Substitutions in a minibinder against a DUF4864 domain-containing protein

The target is a DUF4864 domain-containing protein from Actinomycetota.

Target sequence: MKIYLPLICALLLSGCATSSPLSQLSEGDCTKSQQLLIKDHVSGQIDAIADQNWQKAYSFAAKSFQESIGLERFTQIISEQYVLLITNKGYTFDSCEIVGEQLVQKITVSGAKDDFRMTYRLTFEEERLGVVAAAVTQVSEDLAT

Starting binder sequence: MIKLKDVDPKKIRFLIAYMVEPGKAGTALLFDKDGNEIPVYLSKEEAARADEVFNEFYKKRLQ

Modelled complex:
């Protein structure tokens, strides 16, 4: 008498939906894959701001942000409070950290005279990365890493 | 302008922006669940720790 295990390889469906490195967030440092995605997203928005391409810059904002804050108000906020992004001389990416459901990316933005530490806060909503906040947290020559 | 510490985090949908400098009081712009923008100010102590302050604020909002 022979006992064999029938190997039922009936893979009815393998999930063909691409998983993002951002689909499951663990508190702590961002993974390398997460850092790359966040870097591309944030640099895309800053470069659009520097070009004063407001529709493009706005497209990087989270959907929940866009449902609450329109393009005109977004443009006004940046033009009034974040001129340093419009006139930036370059920027570098510092620490990347997951806090709760937010991805928190610190950057250093170079100005004509000073460096500015900024904190970008992003969410991952509906399979999309989106900016929900930006802040200036320091103005200092001591921001060199 | 009201103080950040006097805001009920559970009434806030999200933080839009904050602006702080070392050694000074700061400001932030919040968006509440009723669709209002709420400008707030941060004490000098809060501004010095703004990222941690808002990390804690967001955690309380989700409760």

All structures here are predicted, and every outcome is inferred from them rather than measured.

(1) F54W/N55F alters two helix residues of the starting binder, the first reference. Phe54 grazes target Arg121, while Asn55 hydrogen-bonds to that arginine and rests against Val99. The mutant ranks far lower and is discarded. No reliable binding pose emerges. Phenylalanine cannot replace the amide's hydrogen bond, and two enlarged side chains may crowd the site, but their effects cannot be separated.

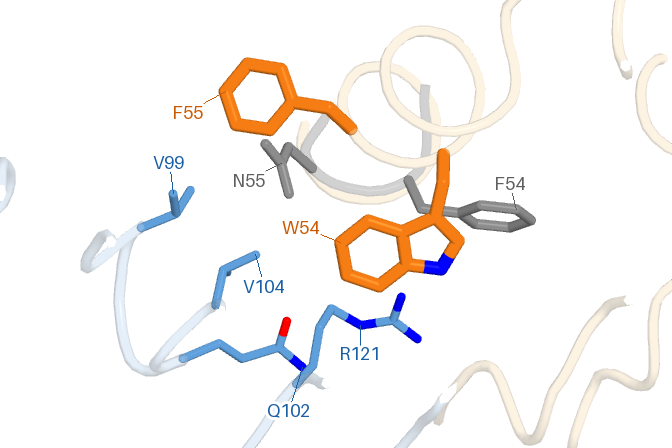
F54W/N55F near target Val99, Gln102, Val104 and Arg121, with old side chains gray, new ones orange and target residues blue. These views use one predicted model apiece and draw its polar contacts as dashes; the description keeps to bonds found in a majority of the models.

(2) R13I/K59D replaces binder Arg13, a first-strand residue that brushes target Ser68, and Lys59, a helix residue lightly touching target Glu27 and Val99. It underperforms in silico and is dropped. The complex cannot be modelled with confidence. Such faint contacts explain little, although an aspartate near Glu27 could be repelled.

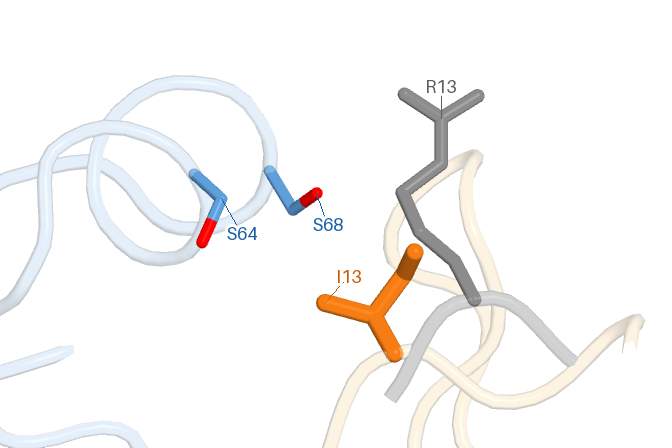
R13I beside target Ser64 and Ser68.

(3) M19Y puts an aromatic ring in the binder's first strand, where Met19 lies against target Gln81, Tyr82 and Val136. The mutant ranks about level with the reference, which stays. Tyr19 retains only the Gln81 contact, suggesting that the methionine's broader packing contributes little.

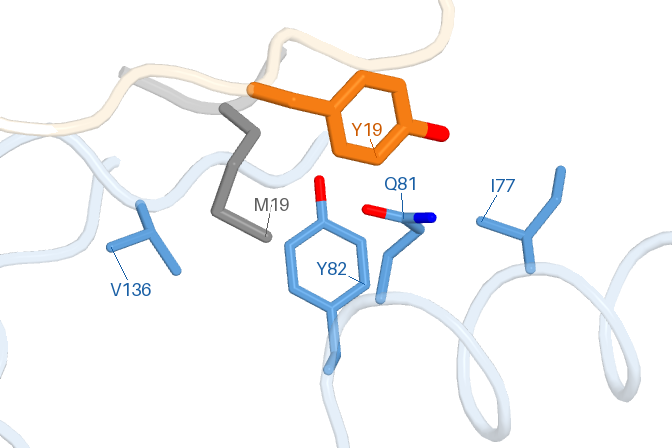
M19Y with target Ile77, Gln81, Tyr82 and Val136.

(4) M19K places a positive charge at the same binder position, among target Gln81, Tyr82 and Val136. Again the ranking is essentially unchanged, and methionine is kept. Lys19 merely skims Val136, so the position appears to tolerate both a charge and reduced packing.

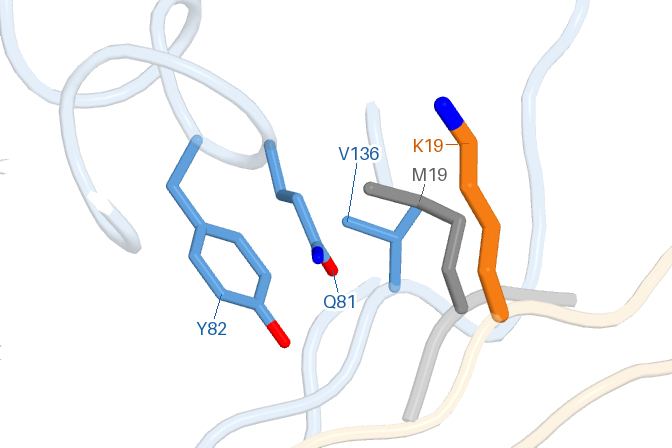
M19K with target Gln81, Tyr82 and Val136.

(5) V20T/P22D changes the end of the binder's first strand and the following loop. Val20 makes a backbone hydrogen bond with target Val136 and sits against Thr137, while Pro22 rests on Gln138. This mutant scores above the reference and replaces it. Thr20 preserves the backbone pairing and adds a hydrogen bond to the Thr137 backbone, whereas Asp22 hardly reaches Gln138. Elsewhere, binder Arg13 bonds to target Ser68 and binder Ile16 meets Ile77, while binder Phe31 leaves Ser68. Threonine plausibly suits this site by adding a hydroxyl to valine's strand-friendly shape, though neither substitution is tested alone.

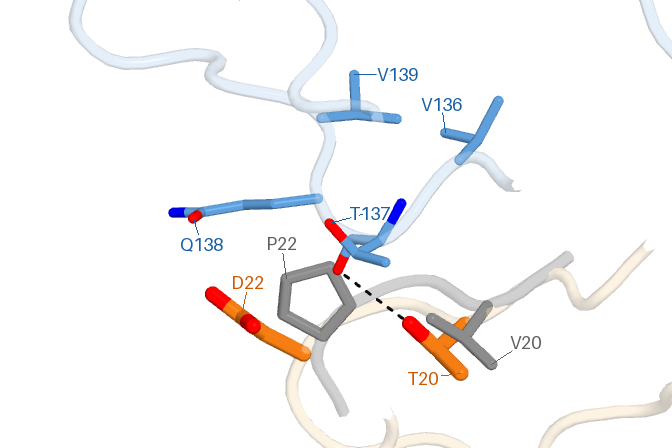
V20T/P22D along target Val136, Thr137, Gln138 and Val139.

(6) F31M/D51E involves binder Phe31, which contacts target Ile69 from the second strand, and Asp51 in the helix. The aspartate forms salt bridges with target Lys106 and Arg121 and hydrogen-bonds to Thr119. The pair is expected to hurt considerably and is rejected. No dependable pose is found. Glutamate keeps the charge but is one carbon longer, which may misplace it in this polar network; losing the Phe31 ring could also contribute.

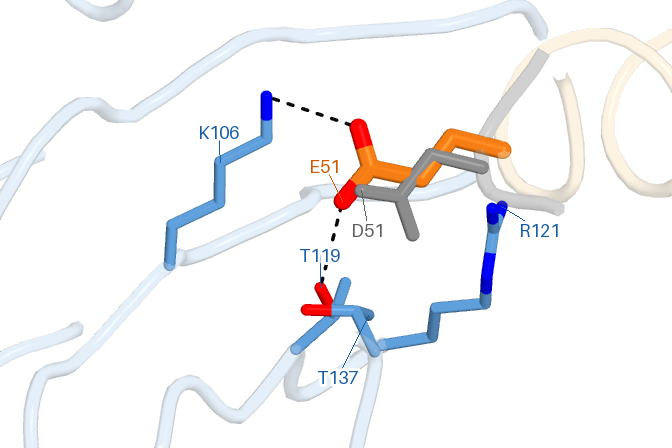
D51E among target Lys106, Thr119, Arg121 and Thr137.

(7) M19P introduces proline into the binder's first strand, where Met19 now only grazes target Gln81 and Val136. The mutant performs comparably in silico and is not adopted. Pro19 lies against Val136 and binder Phe14 gains contact with target Val132, but binder Tyr18 and Thr20 lose their backbone hydrogen bonds to Val136. The new packing may offset that loss, though the contacts do not settle this.

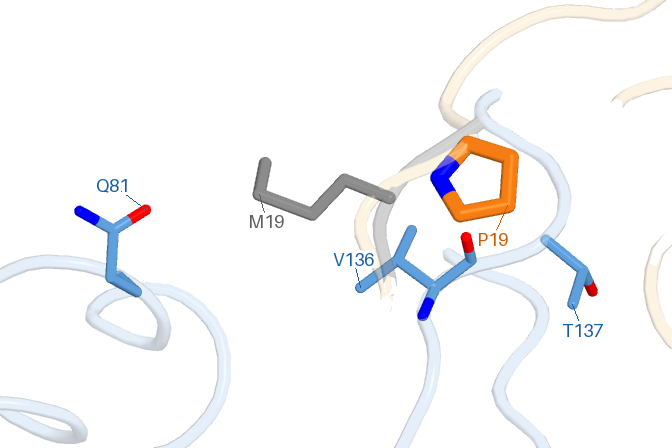
M19P near target Gln81, Val136 and Thr137.

(8) F14M/D51E replaces binder Phe14, a first-strand residue nestled against target Phe65, Ser68 and Ile69, and again lengthens Asp51, the partner of target Lys106, Thr119 and Arg121. It scores far below the reference, which stands. Its placement on the target is uncertain. D51E is common to this mutant and mutant 6, making it the likelier cause, although it is never isolated.

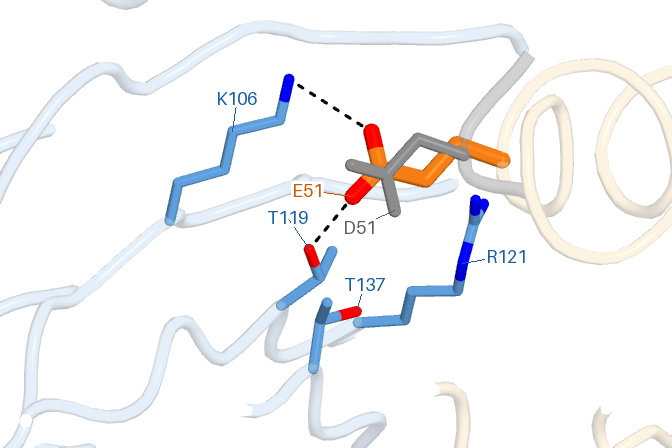
D51E with target Lys106, Thr119, Arg121 and Thr137.

(9) F31N/L62I exchanges binder Phe31, which leans on target Ile69, and Leu62, a helix residue just within reach of target Glu101. The mutant ranks lower and is set aside. Asn31 hydrogen-bonds to target Ser68 instead, and Ile62 makes no persistent contact. A polar bond may be poor compensation for nonpolar packing on Ile69, though L62I could share responsibility.

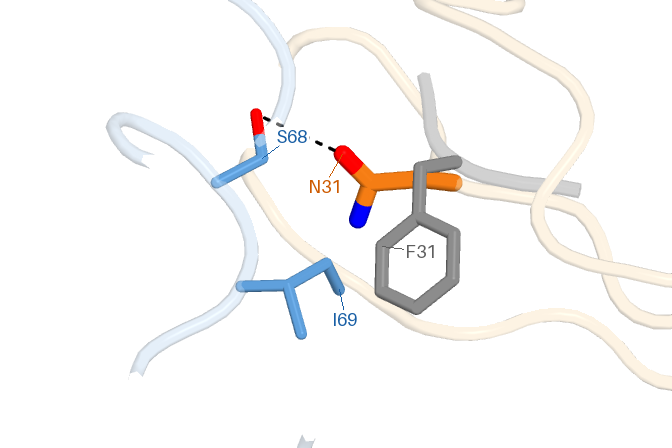
F31N beside target Ser68 and Ile69.

(10) N55V acts on binder Asn55 alone, the helix residue that touches target Val99 and hydrogen-bonds to Arg121. It underperforms by a wide margin in silico, so asparagine remains. No trustworthy pose results. Valine is similar in size, but it cannot accept a hydrogen bond and is less suited to helices. Together with mutant 1, this suggests a need for the polar amide.

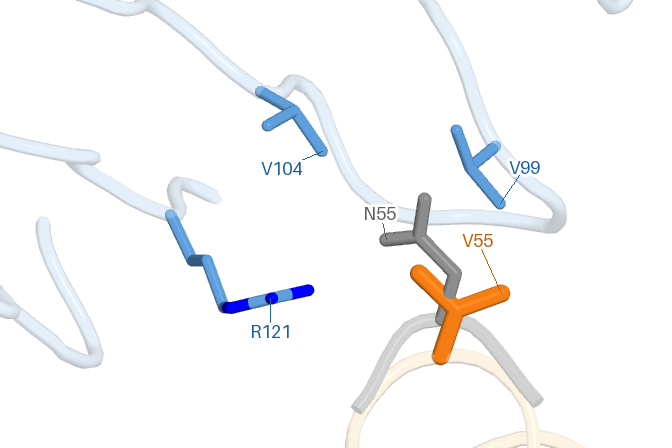
N55V near target Val99, Val104 and Arg121.

(11) F14L/Y58E removes two aromatic rings from the binder: Phe14, against target Phe65, Ser68 and Ile69, and Tyr58, which rests on target Gln102 from the helix. The mutant ranks far higher and becomes the reference. Leu14 keeps only the Phe65 contact, and Glu58 still meets Gln102. Binder Tyr18 gains a hydrogen bond to target Arg121 and a backbone bond with Ala134, and binder Thr20 bonds to Thr137. Meanwhile, binder Arg13 releases Ser68, and binder Ile16 leaves Phe65 and Ile77. Smaller side chains may let the strand settle more closely along the target's strand, but the credit belongs to the pair.

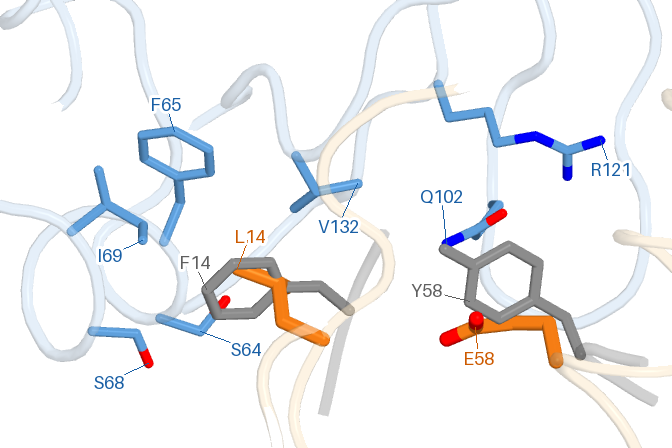
F14L/Y58E with target Ser64, Phe65, Ser68, Ile69, Gln102, Arg121 and Val132.

(12) L14S/E37I replaces binder Leu14, in contact with target Phe65, and Glu37, which forms a salt bridge from the third strand to target Arg73. The prediction falls far below the reference, and neither substitution is kept. Ser14 only brushes target Gln102, and Ile37 turns to Ile69. Binder Tyr18 loses its bonds to Arg121 and Ala134, binder Thr20 loses its backbone bond to Gln138, and binder Glu58 approaches the like charge of target Glu101. Giving up both a hydrophobic contact and an ion pair probably unsettles the strand, despite new packing by binder Lys59 and Leu62.

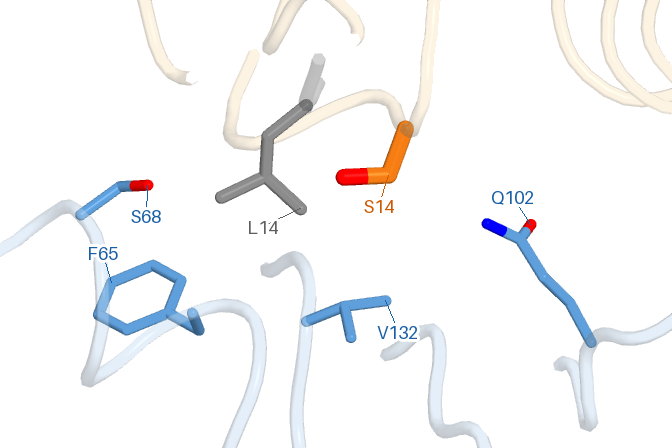
L14S near target Phe65, Ser68, Gln102 and Val132.

(13) E21D/E37K shortens binder Glu21, a first-strand residue lying on target Gln138, and reverses the charge of Glu37, the partner of target Arg73. It ranks much lower and is discarded. The binder shifts on the target, with Asp21 making no stable contact and Lys37 resting on Ser68. Binder Leu14 leaves Phe65, and binder Ile16 trades Ile69 and its backbone bond with Ala134 for Phe65. Repulsion between Lys37 and Arg73 could drive this movement, although E21D may add to it.

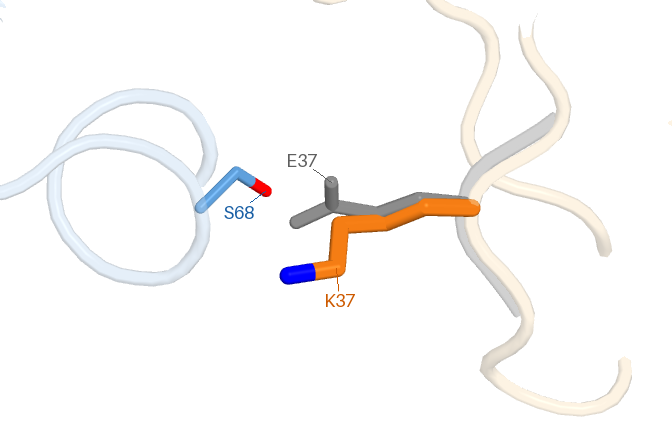
E37K beside target Ser68, with the old binder superimposed on the new pose.

(14) D22E/E37K lengthens binder Asp22, whose backbone now hydrogen-bonds with target Gln138, and again places lysine where Glu37 pairs with target Arg73. The combination is expected to hurt greatly, and the reference holds. Glu22 only skims target Gln138 and Ser140, Lys37 finds no lasting partner, and binder Glu21 loses Gln138. Every mutant lacking Glu37 has fared much worse, which points to the salt bridge, though each carries a second substitution.

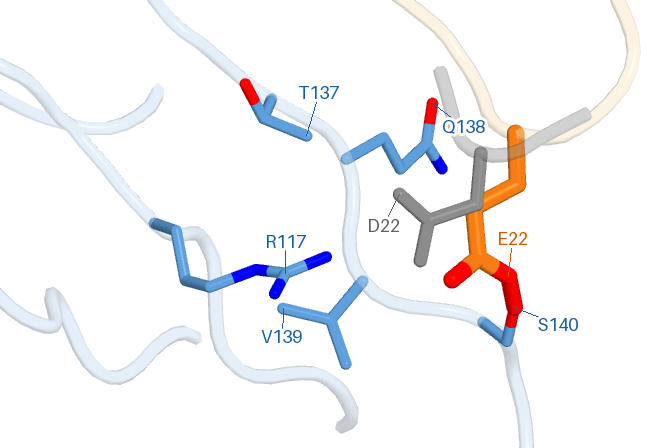
D22E near target Arg117, Thr137, Gln138, Val139 and Ser140.

(15) A17G removes the methyl group with which binder Ala17, in the first strand, contacts target Tyr82. The mutant outperforms the reference in silico and takes its place. Gly17 has only faint contact with target Tyr82 and Ala134. The gain belongs to this single substitution, but no added interaction explains it; glycine may relieve crowding or let the backbone adjust.

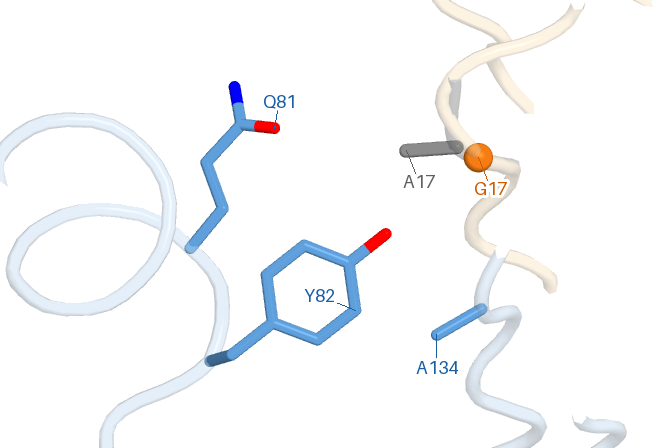
A17G with target Gln81, Tyr82 and Ala134.

(16) Y18I/F31L replaces two binder aromatics. Tyr18 hydrogen-bonds to target Arg121, covers Ala135 and pairs through its backbone with Ala134 and Val136, while Phe31 contacts target Ser68 and Ile69. The mutant scores well below the reference and is dropped. Ile18 keeps the pairing and the Ala135 contact and adds a backbone bond to target Tyr82, but has no bond to Arg121. Binder Leu15 leaves Ala133, and binder Thr20 rearranges its hydrogen bonds, losing the one to Gln138. Since Leu31 retains both contacts, loss of the tyrosine seems the likelier cause.

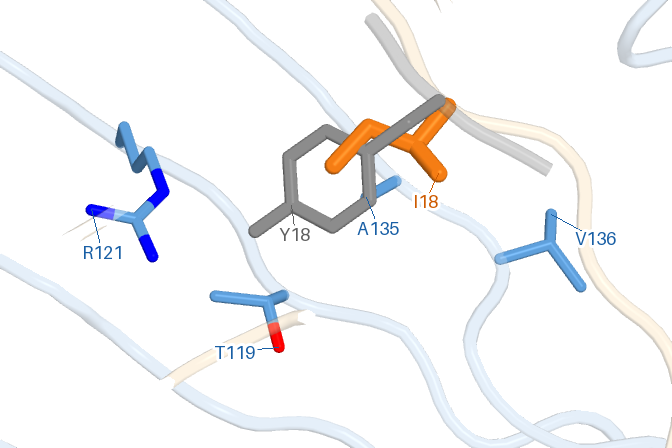
Y18I among target Thr119, Arg121, Ala135 and Val136.

(17) M19K/T20P alters binder Met19, against target Gln81, Tyr82 and Val136, and Thr20, which hydrogen-bonds to Thr137 and to the backbones of Val136 and Gln138. It ranks far lower and is rejected. Lys19 still contacts Gln81 and Val136, but Pro20, lacking both an amide hydrogen and a hydroxyl, merely rests on Val136. Binder Tyr18 loses its bond to Arg121, and binder Leu15 and Glu21 lose contacts too. M19K alone was neutral in an earlier reference, so the proline is probably responsible.

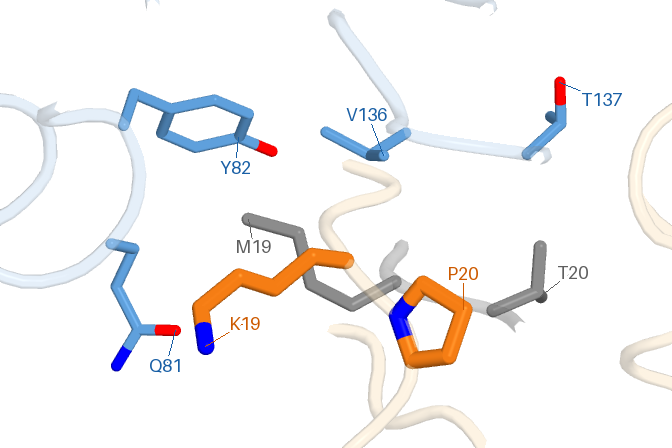
M19K/T20P with target Gln81, Tyr82, Val136 and Thr137.

The best design overall is mutant 15, carrying F14L/A17G/V20T/P22D/Y58E. It ranks far above the starting binder, and its interface is predicted with confidence.

Final binder sequence: MIKLKDVDPKKIRLLIGYMTEDGKAGTALLFDKDGNEIPVYLSKEEAARADEVFNEFEKKRLQ

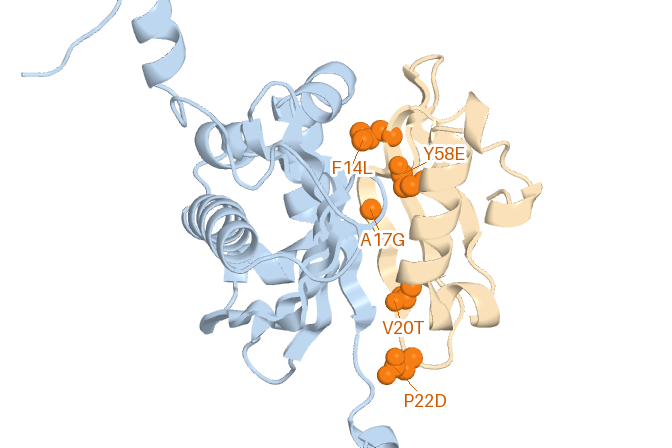
The final complex, with the target pale blue, the binder pale orange and side chains that differ from the start shown as orange spheres.

The predictions favor a binder strand that pairs, through positions 16, 18, 20 and 22, with the backbone of target Ala134, Val136 and Gln138. Along it they favor glycine at 17, tyrosine at 18 to reach target Arg121, and threonine at 20 to bond with Thr137. Position 19 is permissive. Nonpolar binder residues Leu14, Ile16 and Phe31 cover target Phe65 and Ile69, and an acidic residue at 37 pairs with target Arg73. On the binder helix, the preferred side chains are short and polar: Asp51 for target Lys106 and Thr119, and Asn55 for Arg121. Glu58, against target Gln102, is favored together with Leu14, as Asp22 is with Thr20.

The clearest thing to avoid is a hydrophobic replacement for binder Asn55. On the evidence of paired substitutions, the predictions also argue against lengthening Asp51, removing or reversing the charge at 37, losing Tyr18, placing proline at 20, or putting small polar residues at 14 and 31.